User: The target is cystatin-13: MARFLQTLLFLVIMVEFVSRRVEAWGSPQIVRPFEDIPKSYVYVQHALWYAMKEYNKASNDLYNFRVVDILKSQEQITDSLEYYLEVNIARTMCKKIAGDNENCLFQQDPKMKKMVFCIFIVSSKPWKFELKMLKKQCKDI
The starting design is a 67-residue minibinder: GISEAEREEFDFNLRKYLRSGNPADLERYYDSLSDSERRRFFLELFRERMREADRDPEVRRFFYGED

Predicted complex (target, then binder):
């Protein structure tokens, strides 16, 4: 008789143990990492336009920089749409005081050439026309 | 995967909120969505805004960076 009750208690405990493990596995919010997206997507170009505008505005260089290569483009969806971007940028022949111009030629004089590798993270809330730079990390190359 | 009926209901609600043009309503709707629904929200939002860009300078400036 006592072993019968112990067996039932064990089975009840095992059911509860399994149930708790299942609930724990299904409970946590899944944090989605950044996922690769094609660099040709219009929203990648949009995020880069914003990132380069902010880079050039904050820069102490006399000349505007422009994107040479997009090395990585990723997105993450949180309370906003977040872009992770790795790019090479280079000094152009256009002075910043002349305004933005995407048609500027790159510097050709070896003494004036400068290439920079940058990581940008840009947050977008397009329903309120909001863009924010979450990360800017650049290194001369 | 979702059913076709669920997809159609989502698209109807999304277009309803996009037409309202109220950022607070859109944000509340967005906050109620799952991660996969949020991805579709952004795709449809961008499509609607790009159609508007020729007629609305604020939309054009935001998406193309033009003056």
């Amino acid at each position: 008789m006592a072993r019968f009750l112990q067996t039932l208690l064990f089975l009840v405990i095992m059911v509860e143990f399994v149930s708790r493990r299942v609930e724990a596995w299904g409970s946590p919010q899944i944090v989605r990492p950044f996922e690769d997206i094609p660099k040709s997507y219009v929203y990648v170009q949009h995020a880069l336009w914003y990132a380069m505008k902010e880079y050039n505005k904050a820069s102490n260089d006399l000349y505007n920089f422009r994107v040479v290569d997009i090395l990585k483009s990723q997105e993450q969806i949180t309370d906003s749409l977040e872009y992770y971007l790795e790019v090479n940028i280079a000094r152009t022949m256009c002075k910043k005081i002349a305004g933005d111009n995407e048609n500027c030629l790159f510097q050709q004089d070896p003494k004036m050439k400068k290439m920079v590798f940058c990581i940008f993270i840009v947050s977008s809330k397009p329903w309120k026309f909001e863009l924010k730079m979450l990360k800017k990390q650049c290194k001369d190359i | 995967g979702i059913s076709e009926a669920e997809r159609e209901e989502f698209d109807f609600n999304l277009r309803k909120y996009l037409r309202s043009g109220n950022p607070a309503d859109l944000e509340r709707y967005y906050d109620s969505l799952s991660d996969s629904e949020r991805r579709r929200f952004f795709l449809e939002l961008f499509r609607e805004r790009m159609r508007e860009a020729d007629r609305d300078p604020e939309v054009r400036r935001f998406f193309y960076g033009e003056d």
Where does it sit?

Expert: Its helices 2, 3 and 4 gather around the target's loop from P126 to F129. They also cover the target's stretch from E75 to L81 and a target helix bearing Y43 and H46. All structures and outcomes here are computed, and none is measured in an experiment.

User: What happens with the binder mutation F63Q?

Expert: F63, in helix 4, only grazes the target's H46 and P126. The variant scores far below the starting design and has no reliable pose. Such light contacts do not explain the drop, though the aromatic ring may support the binder's own fold in a way polar glutamine cannot.

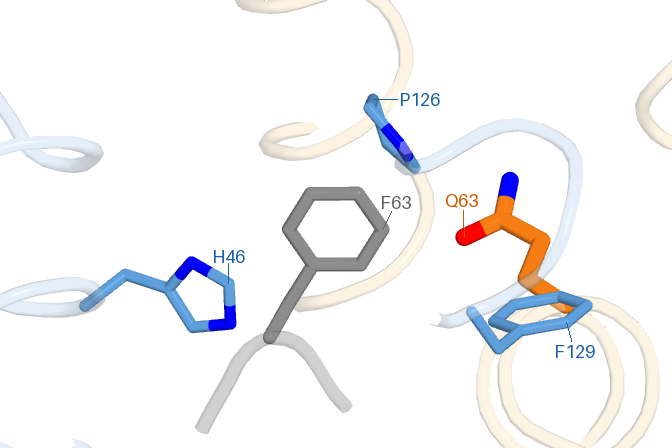
F63Q is overlaid on the earlier pose, with the old side chain gray, the new one orange and the target's H46, P126 and F129 blue. These views use one predicted model apiece and draw its polar contacts as dashes; only those that persist from model to model count as bonds in the text.

User: What about E27H/M50V?

Expert: E27, in helix 2, forms salt bridges with the target's K125 and K128 and lies against its W127. M50, in helix 3, brushes the target's V42. The pair is predicted to be very harmful, leaving the binder's placement uncertain. Losing a negative charge beside two lysines is a plausible cause, but the step does not separate the mutations.

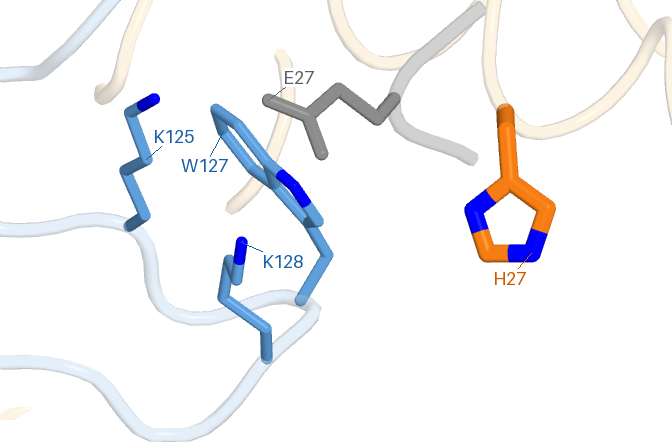
E27H is laid onto the earlier pose beside the target's K125, W127 and K128.

User: And E27V/F46W?

Expert: Along with the salt-bridging E27, this changes F46 in helix 3, which rests against the target's Y43, L81 and P126. It scores far below the start, with no dependable contacts to read. Valine cannot pair with lysine, and tryptophan may be too bulky, so either could be responsible.

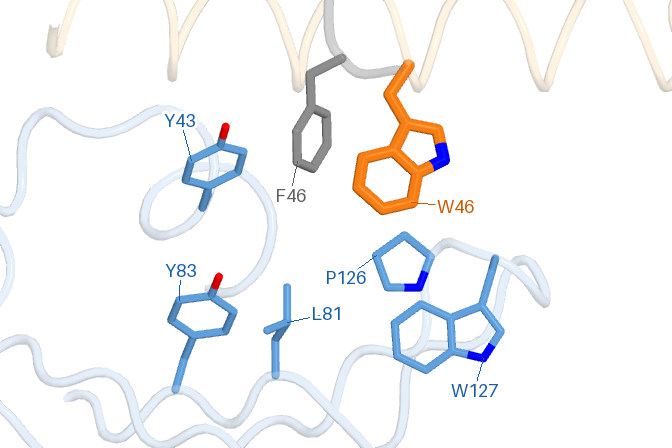
F46W is shown among the target's Y43, L81, Y83, P126 and W127.

User: How does R38K/R49L fare?

Expert: Both sit in helix 3. R38 lies along the target's I77 and hydrogen bonds to its T78 backbone, while R49 skims its W127 and F129. This step is predicted to be harmful, and the pose is uncertain. Lysine keeps the charge but may miss the backbone bond, although losing R49 could matter as well.

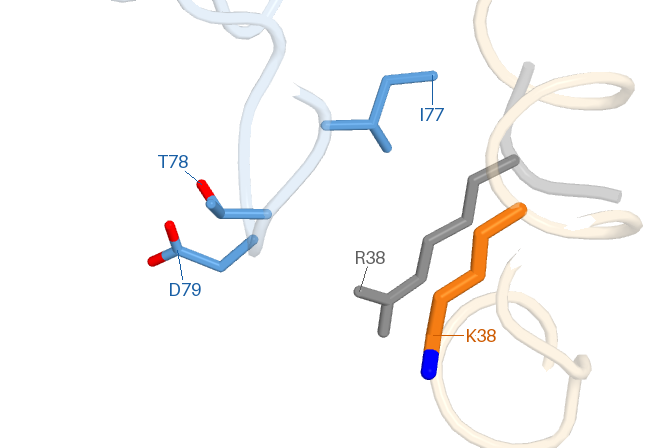
R38K is superimposed on the earlier pose near the target's I77, T78 and D79.

User: What does E27D do alone?

Expert: It shortens the side chain that reaches the target's K125, K128 and W127, while keeping its charge. The result scores far below the start and cannot be placed with confidence. Charge alone seems insufficient here, and glutamate's extra carbon probably lets it meet both lysines while lying against the tryptophan.

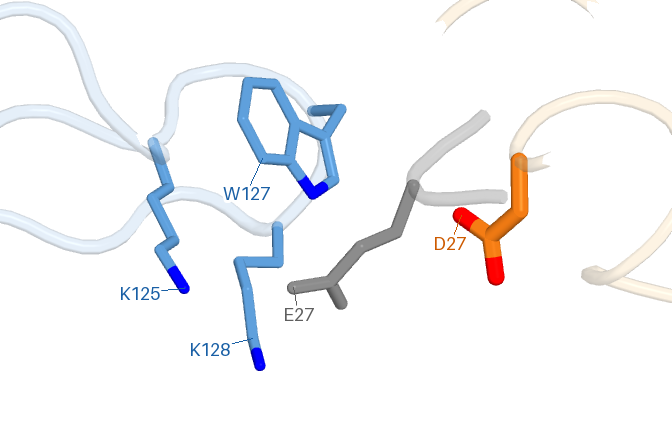
E27D appears on the earlier pose with the target's K125, W127 and K128.

User: What comes of R61N/Y64P?

Expert: In helix 4, R61 hardly reaches the target's W49, and Y64 has no consistent target contact. The variant scores below the starting design, without a trustworthy pose. Proline lacks the backbone hydrogen that a helix uses, so it may distort this one, but its effect is not isolated.

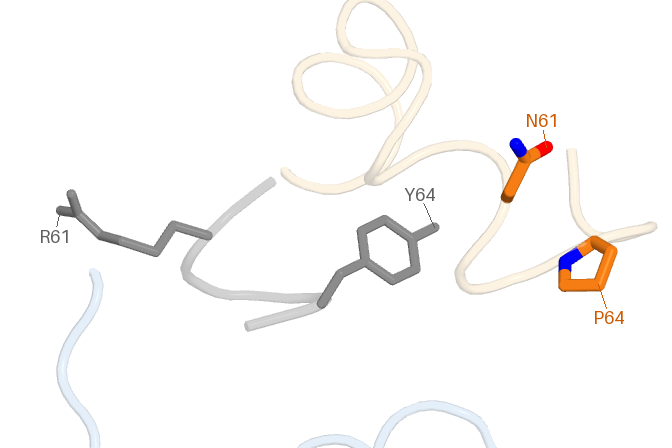
R61N/Y64P is overlaid on the earlier pose, with no target residue near enough to draw.

User: And R49E?

Expert: R49 has only glancing contact with the target's W127 and F129. Reversing its charge is predicted to be very harmful, and no clear pose emerges. The contacts do not account for this, though an altered charge balance within the binder might.

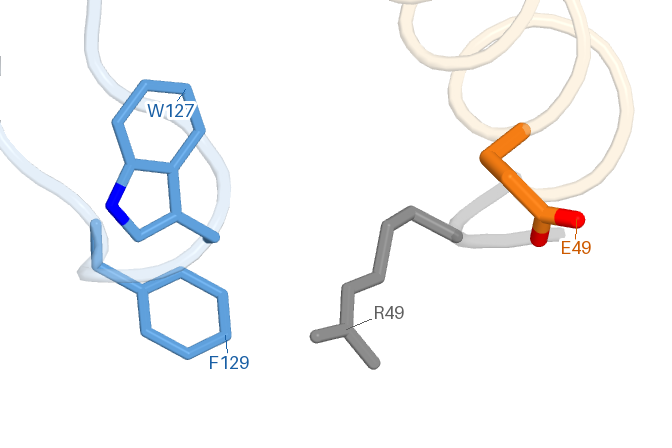
R49E is set on the earlier pose next to the target's W127 and F129.

User: What about L26F/L43K?

Expert: L26, in helix 2, presses against the target's W127, whereas L43, in helix 3, has no regular partner on the target. Together the mutations score far below the start, which is still the running best, and the new contacts are unresolved. Phenylalanine might crowd the tryptophan, or lysine might put a charge where a nonpolar group fits better.

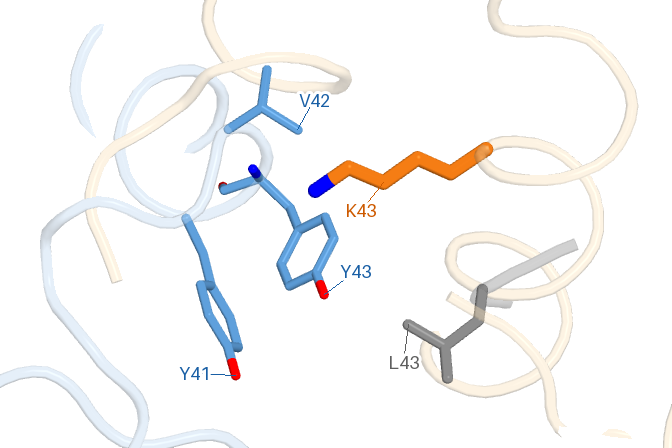
L43K is laid onto the earlier pose by the target's Y41, V42 and Y43.

User: How does D35N do?

Expert: D35, in helix 3, sits at the fringe of the target's I30, R32 and I77. The mutation is predicted to be helpful and becomes part of the running best. N35 settles against the target's I30 and I77 and hydrogen bonds to the I77 backbone. A neutral amide probably suits these nonpolar neighbors better, and unlike a charged aspartate it can donate a hydrogen bond.

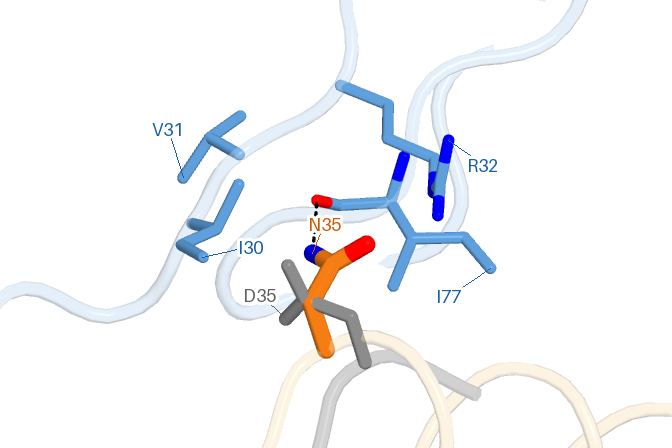
D35N is shown with the target's I30, V31, R32 and I77.

User: With N35 in place, what does F46L do?

Expert: Here F46 contacts the target's Y43 and P126. Leucine scores far below the running best and yields no reliable pose. It is still hydrophobic, which suggests that the position needs the reach or flat face of a ring like phenylalanine's.

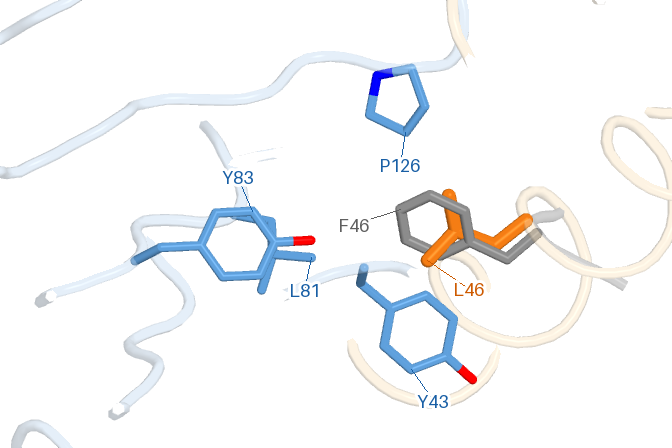
F46L is overlaid on the earlier pose amid the target's Y43, L81, Y83 and P126.

User: And Y64L?

Expert: In the running best, Y64 leans on the target's V42. The variant scores above that design, so L64 is carried forward with N35. The leucine makes no steady target contact itself, but the interface shifts. The binder's F42 gains a backbone hydrogen bond to the target's Y43, F46 meets the target's V42, and F63 meets the target's F129. Meanwhile N35 loses its backbone bond, and M50 loses contact with the target's V42. The benefit looks indirect, perhaps arising from how helix 4 settles.

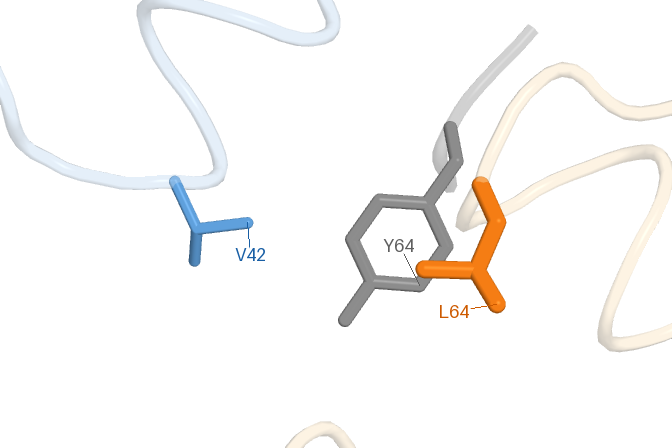
Y64L is shown beside the target's V42.

User: What happens with F42T/F46Y?

Expert: F42, in helix 3, touches the target's Y43, L81, P126 and W127 and has that backbone bond to Y43. F46 lies against the target's V42 and Y43. The pair is predicted to be helpful, and both mutations join the running best.

T42 keeps only the packing against the target's Y43 and L81. Y46 retains its neighbors, adds the target's H46 and P126, and hydrogen bonds to that histidine. Elsewhere, the binder's Y30 gains a bond to the target's S80 backbone, and L43 reaches the target's Y43. The smaller threonine may make room for tyrosine and its hydroxyl, but neither mutation can be credited alone.

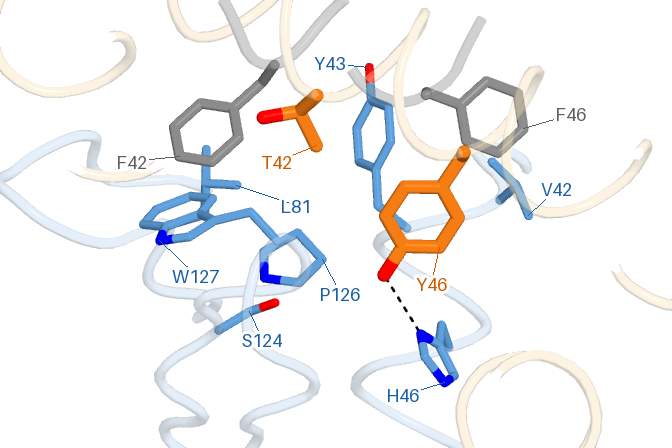
F42T/F46Y is shown with the target's V42, Y43, H46, L81, P126 and W127.

User: What about R39Q?

Expert: R39, in helix 3, forms a salt bridge with the target's E75 and rests on its I77. Glutamine scores far below the running best, with the pose left in doubt. Losing the charge pair may contribute in this setting, though one variant cannot show that the bridge is essential.

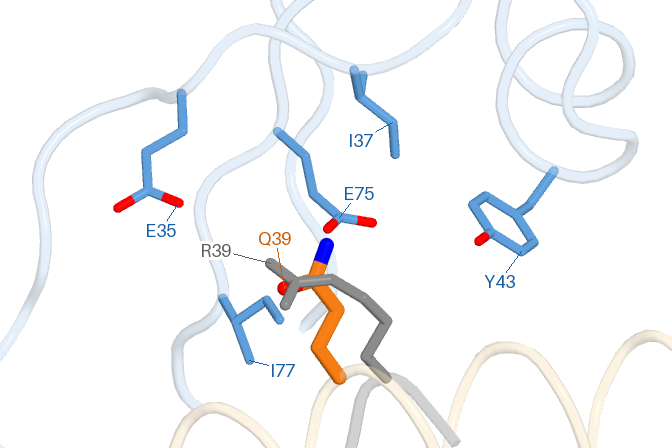
R39Q is placed on the earlier pose near the target's E35, E75 and I77.

User: How does P23I fare?

Expert: P23, in helix 2, sits against the target's K128. The mutation is predicted to be harmless but brings no clear gain, so proline stays. I23 touches the same lysine, suggesting that either nonpolar side chain can supply this contact.

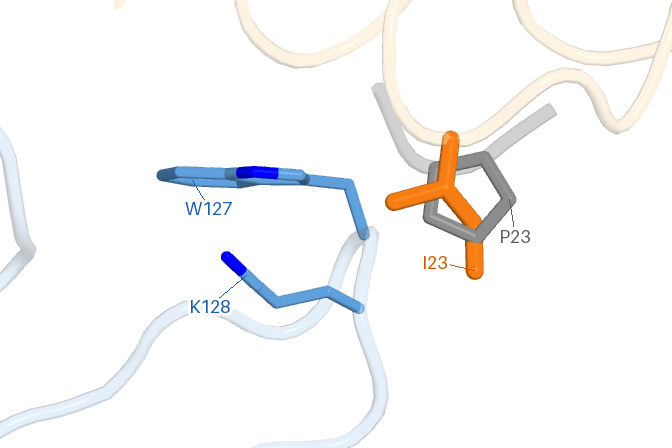
P23I is shown next to the target's W127 and K128.

User: And D31N/R39Q?

Expert: D31, in helix 2, just brushes the target's D79, and R39 has its bridge to the target's E75 and its contact with I77. This step scores about level with the running best, which is unchanged. N31 grazes the target's Q29 and D79. Q39 keeps the I77 contact without the bridge, and L43 parts from the target's Y43.

Since R39Q alone is predicted to be very harmful, D31N appears to compensate, and the bridge is evidently dispensable in some settings. Removing an acid restores the binder's net charge and may ease repulsion from the target's D79, though the contacts do not settle the cause.

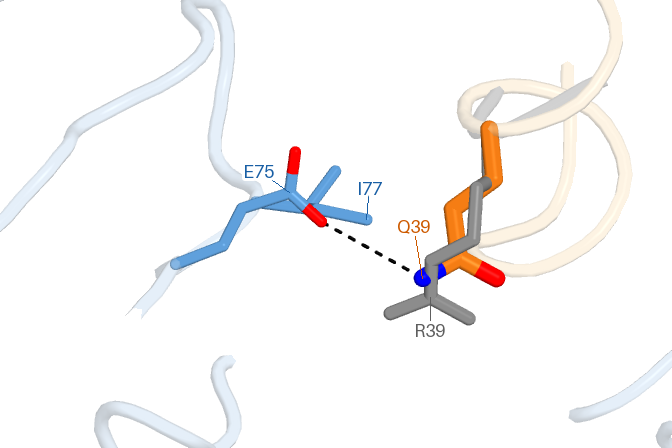
R39Q is shown by the target's E75 and I77, with the old binder laid onto the new pose.

User: What does R38M do?

Expert: R38 still lies along the target's I77 and bonds to its T78 backbone. Methionine is predicted to be very harmful and gives no dependable pose. It offers a long nonpolar chain but cannot donate that hydrogen bond. The lysine variant also scores below its parent, albeit with a second mutation, so arginine's branched, charged tip probably matters.

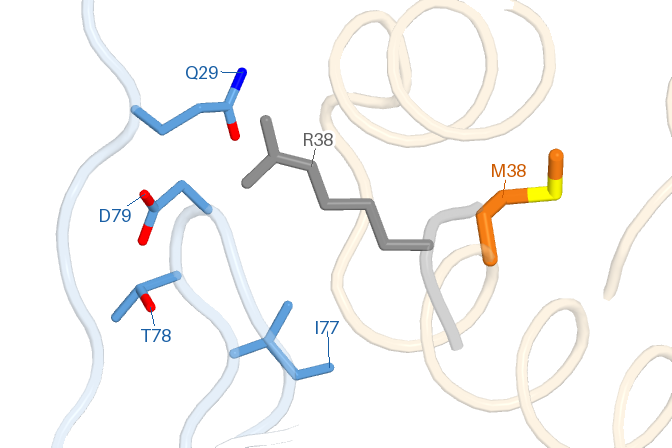
R38M is overlaid on the earlier pose with the target's Q29, I77, T78 and D79.

User: Which design is best overall?

Expert: It is the one carrying D35N/F42T/F46Y/Y64L: GISEAEREEFDFNLRKYLRSGNPADLERYYDSLSNSERRRFTLELYRERMREADRDPEVRRFFLGED
It scores far above the start, and its interface is predicted with confidence.

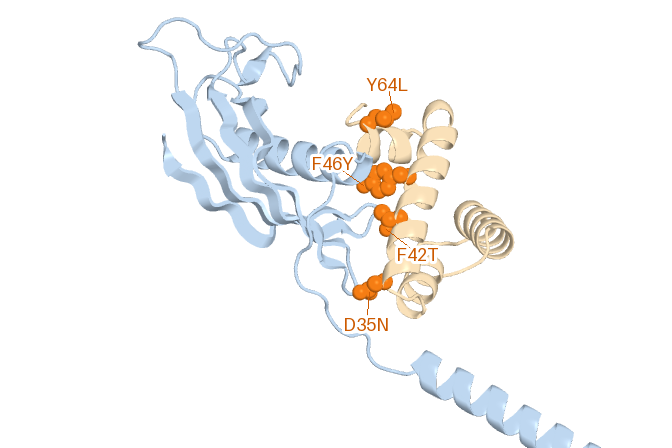
The whole final complex shows the target in pale blue and the binder in pale orange, with the side chains of D35N/F42T/F46Y/Y64L as orange spheres.

User: What does this target want from a binder?

Expert: The predictions favor a largely nonpolar cover for the target's P126, W127 and F129, supplied by the binder's L26, Y30, F41, L45, V59, F62 and F63. Beside it, they favor glutamate at binder position 27, long enough to pair with the target's K125 and K128.

Along the target's I77 to S80, they favor neutral asparagine at binder position 35, with R38 and Y30 bonding to the target's backbone. Facing the target's helix, they favor an aromatic ring at binder position 46, best as tyrosine together with threonine at 42. Leucine at 64 seems to help indirectly, and position 23 accepts proline or isoleucine.

In the binder, the predictions argue against shortening E27, replacing R38, putting leucine at 46, or removing the charge of R39 without a compensating mutation. They also disfavor glutamate at 49 and glutamine at 63, so a residue with little target contact is not necessarily free to change.